# Reading a nanobody's grip on a TlpA family protein, side chain by side chain

The target is a TlpA family protein disulfide reductase from Emticicia, and the binder is a nanobody, with each chain numbered sequentially.

Target sequence: MCKSLSLKKIRFNIDELISTGQRVKTLTEILNNQLTYIDFWASWCVPCRQEMPDSKKLAIDYKNKGINFVYISMDHNPVAWQKAIKQIGLSETHNYLLPKGNDSEIAKKLKIVAIPRYIIMDKEGRIVNSDAPRPSDPKIREVFDDMLKK

Starting nanobody: QVQLVESGGGLVQAGGSLRLSCAASERLSSDYTMGWFRQAPGKEREFVAAISYSGGSTDYADSVKGRFTISRDNNKNTISLQMNSLKPEDTAVYYCAAWRYDPKRNVIPLNFHWGQGTQVTVSS

Predicted complex (target, then binder):
């Protein structure tokens, strides 16, 4: 099990996030009191979009097992972001926009230097895996199953 | 290390056309995508169009589909953006960008190369 002990003290800062159709939510609401798998993507990112079918299947498979799925777009433009959500079939998921993208404090603190990037947070908002396997990598299921035992 | 220089911006009436060009200072490797972003006054930078090295893969923002066409000439290290049926909301500084696709990690590194921008103004 990969642990990121150096990242335990980094808290997820939601002040930079915009949600679809609503005001910025609290961290508790975003995490849904669950282990949360966060997907950093963008509408212009082909490899990000290519992962989405596997991401949706993974979310269905873990739907009732205590893992929350969150998608944070690095798009700057909210209209492009909302259209991309519909086009790739993410309308029924938890979507947020980071309008400053890689210039955001979140991206800098998390050292997001390439996308897609996947992070796992615990329900208290601590980063427990800062470089999680992508949805198409079968190792992500091993990671989830290990974390759910705890 | 790579410098990108845009040209072709200017003032044009609504319904008109402009062609932007972007030249790279050196030949880019085949793992580079090139494209255009734009930033209107008081707004965030937004994606406009992208083209792969081979020219076989293009992508457009919905707001410009059917009106803008991106093309690439690897012999000249250039991309172009043909902008037709221009609207006042297309007024912006247009930035050329180049970024890698990393096939080993299957990611796009966020350290893009950016041009200085060229102003496009569309009057009504």
């Amino acid at each position: 099990m990969c642990k990121s002990l150096s990242l335990k003290k980094i808290r997820f800062n939601i002040d930079e996030l915009i949600s679809t159709g609503q005001r910025v939510k609290t961290l508790t609401e975003i995490l849904n009191n669950q282990l949360t798998y966060i997907d950093f993507w963008a509408s212009w990112c082909v490899p990000c979009r290519q992962e989405m079918p596997d991401s949706k299947k993974l979310a269905i498979d873990y739907k009732n097992k205590g893992i929350n799925f969150v998608y944070i777009s690095m798009d700057h433009n909210p209209v492009a972001w909302q259209k991309a959500i519909k086009q790739i079939g993410l309308s029924e998921t938890h979507n947020y926009l980071l309008p400053k993208g890689n210039d955001s404090e979140i991206a800098k603190k998390l050292k997001i230097v390439a996308i897609p990037r996947y992070i796992i947070m615990d329900k208290e908002g601590r980063i427990v895996n800062s470089d999680a396997p992508r949805p198409s990598d079968p190792k992500i299921r091993e990671v989830f199953d290990d974390m759910l035992k705890k | 290390q790579v410098q990108l220089v845009e040209s072709g911006g200017g003032l044009v009436q609504a319904g008109g056309s402009l062609r932007l060009s972007c030249a790279a200072s050196e030949r880019l490797s085949s793992d580079y995508t090139m494209g255009w972003f734009r930033q209107a006054p008081g707004k965030e930078r937004e994606f406009v169009a992208a083209i792969s090295y081979s020219g076989g893969s293009t992508d457009y923002a919905d707001s410009v589909k059917g009106r803008f066409t991106i093309s690439r000439d690897n012999n000249k290290n250039t991309i172009s953006l043909q902008m037709n049926s221009l609207k006042p909301e297309d007024t912006a500084v247009y930035y050329c960008a180049a970024w890698r696709y990393d096939p080993k990690r299957n990611v796009i590194p966020l350290n893009f190369h950016w041009g200085q921008g060229t102003q496009v103004t569309v009057s009504s």

Every structure and every verdict on binding below was computed by a model; none was measured at the bench.

## CDR3 against W44 and the I112–I115 stretch

The first variant is N106G + L110R. If the binder takes on these swaps, its engagement with the target will likely be badly impaired. Both positions are in CDR3. In the starting design, L110 sits against the target's W44, N102, I112, V113, A114 and I115, and its backbone hydrogen-bonds with that of V113. N106 reaches the target's R134 through a backbone hydrogen bond. With both swaps in, the model finds no placement it trusts, so there are no new contacts to read. A likely factor is that arginine brings a charge to a largely greasy patch. The starting design remains the incumbent.

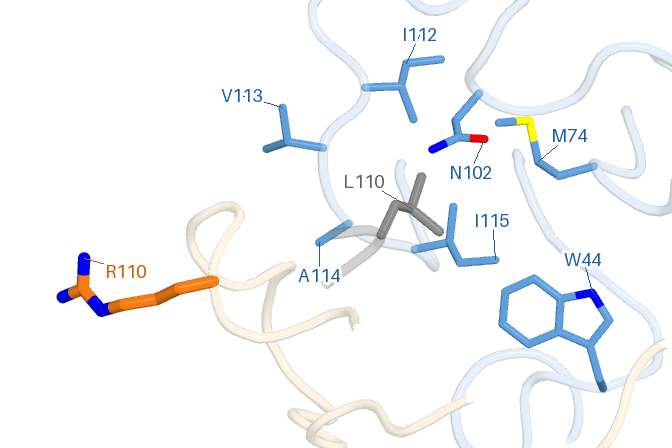
The L110R swap laid onto the earlier design's pose, with the old side chain in gray, the new one in orange and target residues W44, M74, N102, I112, V113, A114 and I115 in blue. Each close-up shows one of several predicted models, with close polar atoms joined by dashes; the text follows the consensus of the predictions, so the two can differ.

Next comes D59L + L110F. For this pair, predicted binding to the target is lower, though not drastically so. D59, in CDR2, starts out in a salt bridge with the target's R49; L59 rests on W44 instead. F110 keeps all of leucine's contacts, backbone bond included, and adds M74. Since little is lost at 110, the missing charge pair at 59 may be the cost, but the two swaps were never separated. The incumbent is unchanged.

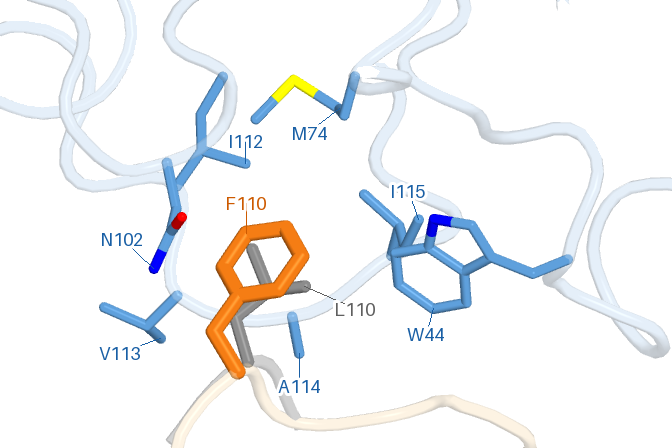
L110F beside target residues W44, M74, N102, I112, V113, A114 and I115.

The same two positions change again in D59I + L110I. This renders the binder far less potent at binding the target, by prediction. The starting contacts are those just described: D59 paired with R49, L110 spread over the greasy patch. The modelled complex no longer settles into a dependable arrangement. Isoleucine cannot offer R49 a negative charge, which may contribute. At 110 it is as greasy as leucine and only shaped differently, so its share of the blame is unclear. The starting design carries on.

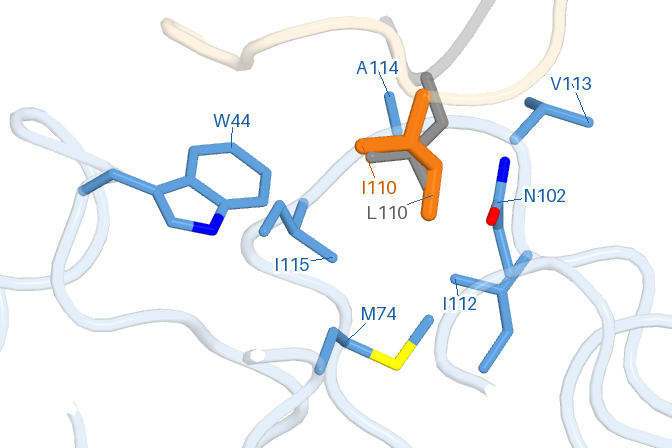
L110I beside target residues W44, M74, N102, I112, V113, A114 and I115.

## CDR3 over W44, C45 and P47, with CDR2 opposite R49

Now D59S + I108A. Were the binder to take on both, the expected result would be a large loss of binding. I108, in CDR3, lies against the target's W44, C45 and P47, and its backbone pairs with that of I115. D59 again holds R49. After the swaps, the model offers no interface firm enough to interpret. Alanine is much smaller than isoleucine, so it probably covers less of the W44–P47 surface, although the serine at 59 also gives up a charge. Neither swap is kept.

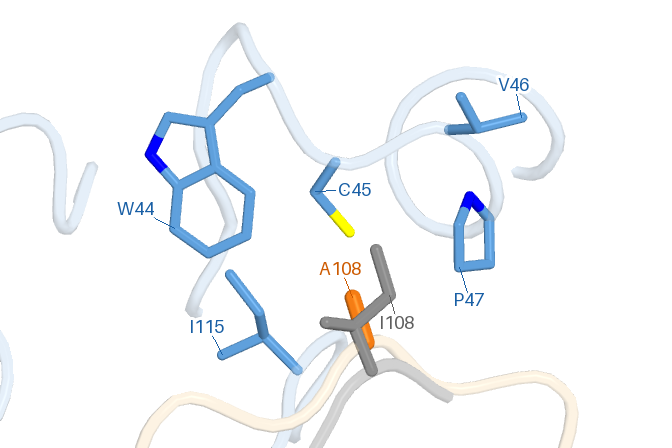
I108A beside target residues W44, C45, V46, P47 and I115.

Three CDR3 swaps arrive together in Y101S + V107P + L110I. Introduced into the binder, they give a predicted affinity that is severely compromised. Y101 starts against the target's P47, V107 against A114, I115 and P116, and L110 against its usual patch. None of those contacts can be traced afterwards, because the predicted pose is not reliable. Serine lacks tyrosine's bulk and aromatic ring, which may weaken the hold on P47, but three simultaneous changes leave the cause open. The incumbent stands.

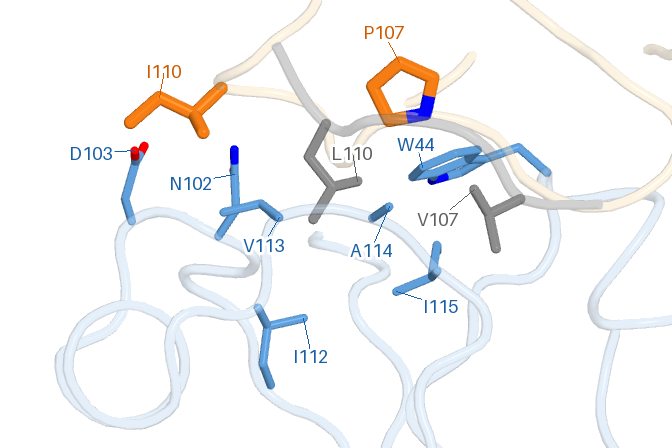
L110I and V107P laid onto the earlier design's pose, beside target residues W44, N102, D103, I112, V113, A114 and I115.

D59M + F112L pairs CDR2 with the far end of CDR3. The short note on it reads: probably a much worse binder, as the model sees it. D59 is the salt-bridge partner of R49, and F112 lies against W44. Once both change, no trustworthy docking emerges. Methionine has no charge for R49 and leucine has no aromatic ring for W44; either loss could matter. The starting design is still the one to build on.

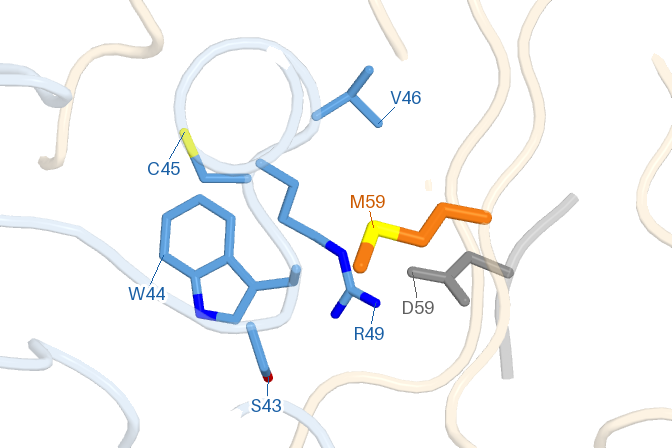
D59M beside target residues S43, W44, C45, V46 and R49.

## R105 and N106, the CDR3 residues facing R134

The next variant, D59E + R105A + L110V, is made of milder changes. If the binder takes them on, its engagement with the target will likely be strongly impaired. Glutamate keeps the negative charge that D59 uses on R49. R105 meets R134 through its backbone, which alanine also has. L110V keeps a greasy side chain, only smaller. Yet the prediction loses its footing and shows no usable contacts. Valine's smaller size may leave the patch around W44 less well filled, but the starting contacts don't really explain so large a drop. Nothing is carried forward.

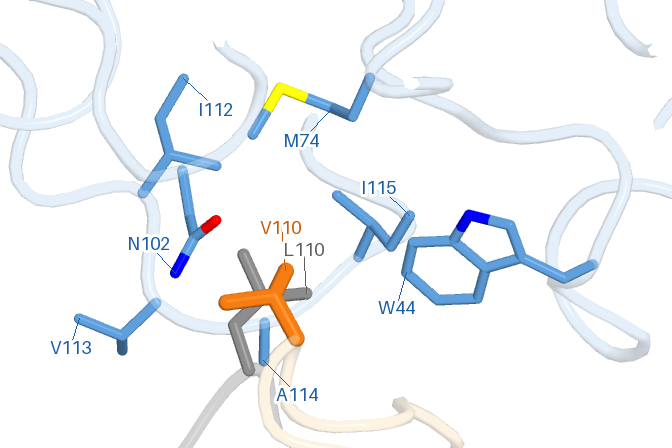
L110V beside target residues W44, M74, N102, I112, V113, A114 and I115.

D59E returns in D59E + N106I + F112Y. For this trio, predicted binding to the target is far lower. At the start, D59 pairs with R49, N106 bonds to R134 through its backbone, and F112 rests on W44. The model cannot say with any assurance where the changed binder sits. N106I trades a polar side chain for a greasy one, a plausible source of trouble, while E59 keeps its charge and Y112 keeps its ring. The starting design holds its place.

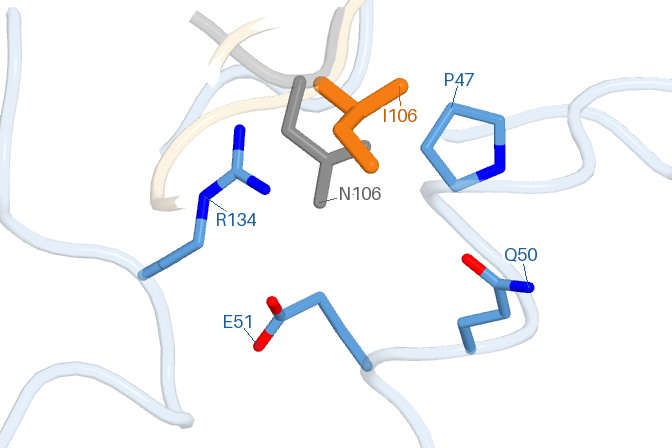
N106I beside target residues P47, Q50, E51 and R134.

N106W + I108W puts two large aromatic residues into CDR3. The model expects this to render the binder much less potent at binding the target. I108 had been lying on W44, C45 and P47, and N106 had been bonded to R134 by its backbone. No well-defined interface replaces them. Tryptophan is far bulkier than either original residue, so crowding is a reasonable guess, with no way to tell which position suffers more. The incumbent doesn't change.

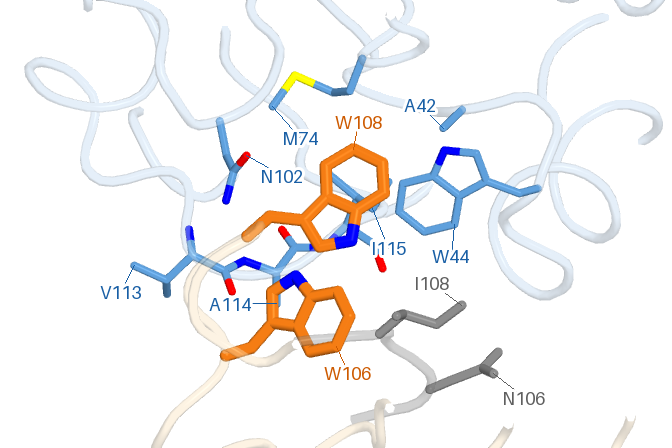
I108W and N106W laid onto the earlier design's pose, beside target residues A42, W44, M74, N102, V113, A114 and I115.

N106V + I108L makes gentler changes at the same two positions. Were the binder to take them on, the predicted result would be a plain loss of binding. Here the model does give a pose, but a different one. V106 takes over the old role of I108, against W44, C45 and P47 with a backbone bond to I115. L108 takes over much of L110's, touching N102, I112, V113 and I115 with a backbone bond to V113. Greasy side chains at both positions may let the loop shift along the target, and N106's bond to R134 goes. The swaps are dropped.

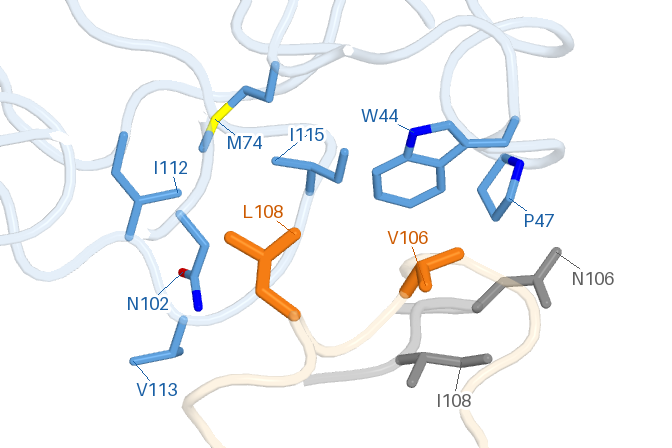
I108L and N106V in the new pose with the old binder laid over it, beside target residues W44, P47, M74, N102, I112, V113 and I115.

Y101N + R105K is next. Introduced into the binder, it gives a predicted affinity that is heavily compromised. Y101 had been against P47, and R105 had been bonded to R134 through its backbone. Afterwards the modelled position is too uncertain to assign contacts. Lysine keeps arginine's positive charge, and the lost bond was a backbone one, so R105K is hard to fault from the contacts. Asparagine's missing ring at 101 is the easier suspect, though unproven. The starting design stays.

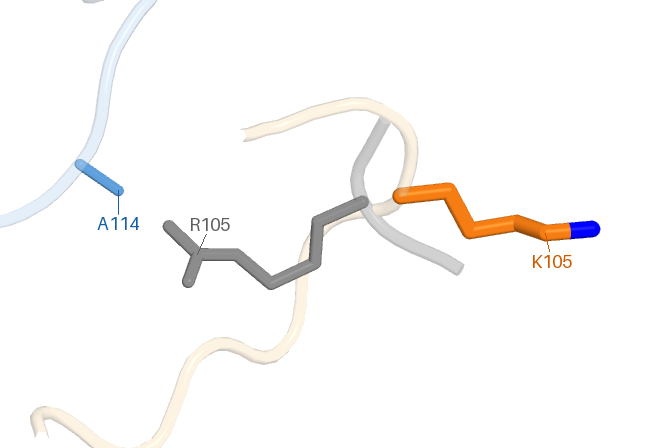
R105K beside target residue A114.

## Position 109 near A114, and position 59 again

D59S + P109F earns the note: probably a better binder, on the model's reckoning. S59 gives up the salt bridge to R49 and only grazes V46. In CDR3, P109 had lightly brushed V113 and A114; F109 settles firmly against A114. Elsewhere, N106 gains contact with P47 and a hydrogen bond to Q50, and the framework residue E44 reaches N77. In exchange, E46 lets go of N77 and V107 of P116. Phenylalanine's larger greasy surface suits A114 and may outweigh the lost charge pair, but the swaps were not tested apart. This variant becomes the incumbent, with S59 and F109 in place.

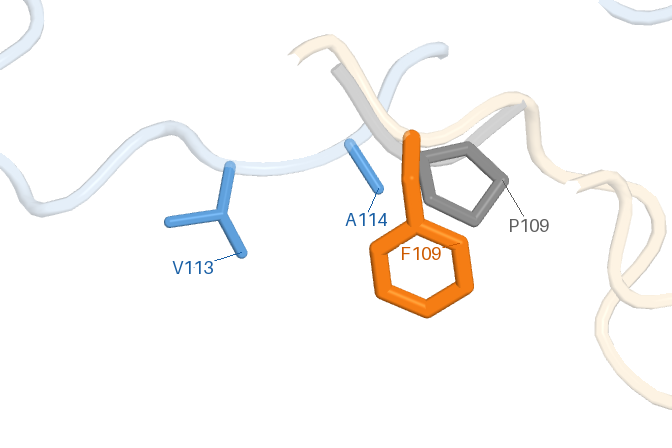
P109F beside target residues V113 and A114.

On that new base comes T33I + G56S + S59D. If the binder takes these on, its engagement with the target will likely be enhanced. S59D restores the original aspartate, and with it the salt bridge to R49. T33 in CDR1 and G56 in CDR2 have no steady contact with the target before or after. E44 also gains P78, and E46 regains N77. Opposite charges at 59 and R49 offer the simplest reading, though the contacts can't rule out a contribution from the other two swaps. All three are carried forward, alongside F109.

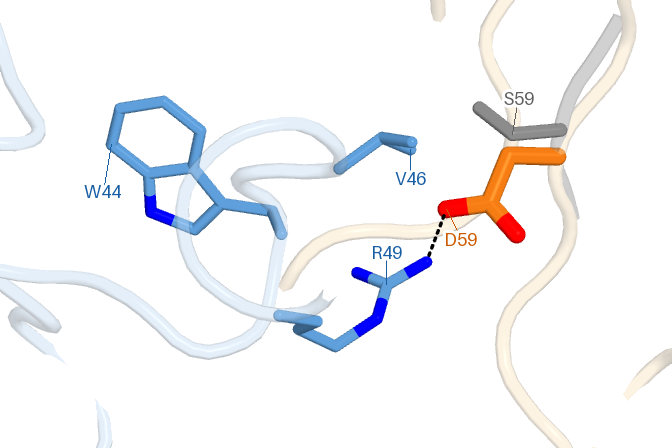
S59D beside target residues W44, V46 and R49.

## CDR3 around P47 and Q50

Y101F + N106S + F112R now changes three CDR3 residues. For this variant, predicted binding to the target is much lower. F101 and R112 only skim P47 and W44, where Y101 and F112 had pressed closely. S106 keeps the backbone bond to R134 but loses P47 and Q50. The framework loosens too: F37 leaves W44, and E44 loses H76 and its backbone bond to N77. Replacing an aromatic ring with a charged chain beside W44 may be part of it, but the causes are mixed. The incumbent is kept.

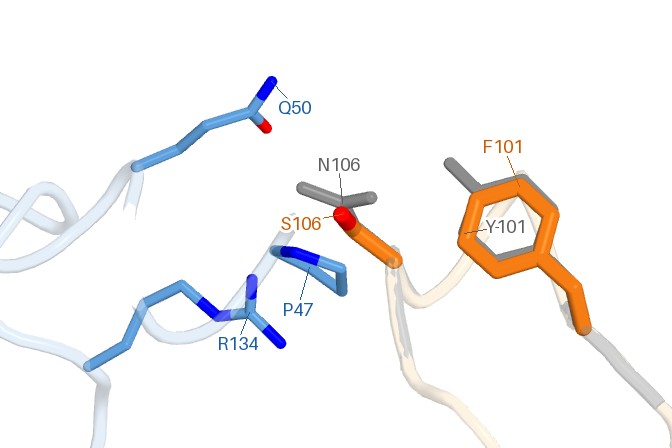
N106S and Y101F beside target residues P47, Q50 and R134.

N106S + L110F follows. The model rates the binder as far less potent at binding the target with these swaps. S106 again keeps R134 and loses P47 and Q50. F110 adds M74 and A114 but drops a backbone bond to N102, while F109 gains V113. F37 again leaves W44, and E44 loses H76 and P78. Serine is smaller than asparagine, which may explain the contacts lost at 106, yet the bulkier F110 could be disturbing the neighborhood as well. Neither swap is adopted.

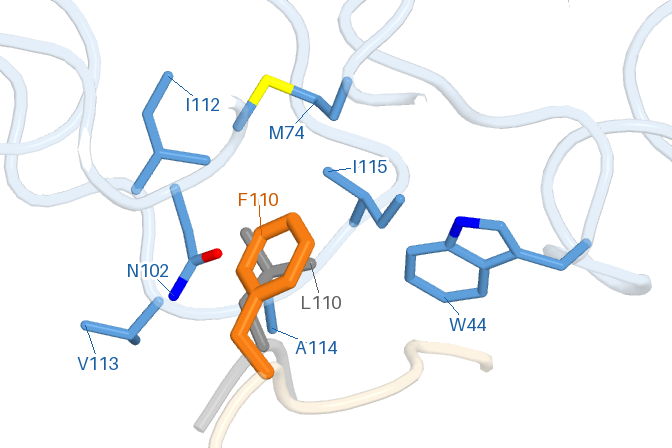
L110F beside target residues W44, M74, N102, I112, V113, A114 and I115.

The best design overall is therefore the one with T33I, G56S and P109F, and with the original D59. It is predicted to bind far better than the starting nanobody.

Final design: QVQLVESGGGLVQAGGSLRLSCAASERLSSDYIMGWFRQAPGKEREFVAAISYSGSSTDYADSVKGRFTISRDNNKNTISLQMNSLKPEDTAVYYCAAWRYDPKRNVIFLNFHWGQGTQVTVSS

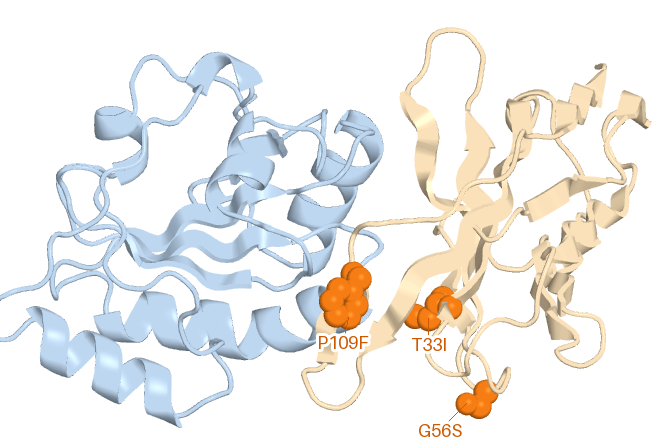
The whole final complex, target in pale blue and binder in pale orange, with the side chains that differ from the start as orange spheres.

## What this target wants from a binder

The predictions favor a greasy CDR3 laid across W44, C45, P47 and the I112–I115 stretch. I108 and L110 carry much of it. No replacement at either position appears in an improved variant, whether smaller, larger or close in size, so both seem best left alone. A charge at 110 looks especially unwise. Position 109 favors a large greasy side chain: phenylalanine against A114 came with a gain, though alongside another swap.

Aromatic residues suit 101, beside P47, and 112, beside W44. Small or polar replacements at 101 and a charged one at 112 all sit in variants that fare far worse. Even Y101F and F112Y, which keep the ring, do so in mixed company.

Position 106 favors asparagine, which in the final design touches P47 and Q50 as well as R134. Glycine, serine, tryptophan and greasy residues there all accompany losses. R105 works through its backbone, so its side chain's importance remains unsettled.

In CDR2, aspartate at 59 is the best-supported choice, as a negative partner for R49. Serine was tolerated once, alongside P109F, and bringing aspartate back coincided with a further gain. Glutamate has the right charge but appears only in variants that fail, so charge alone may not be enough.

Because most swaps were tried in groups, these are preferences to test one at a time, not settled rules.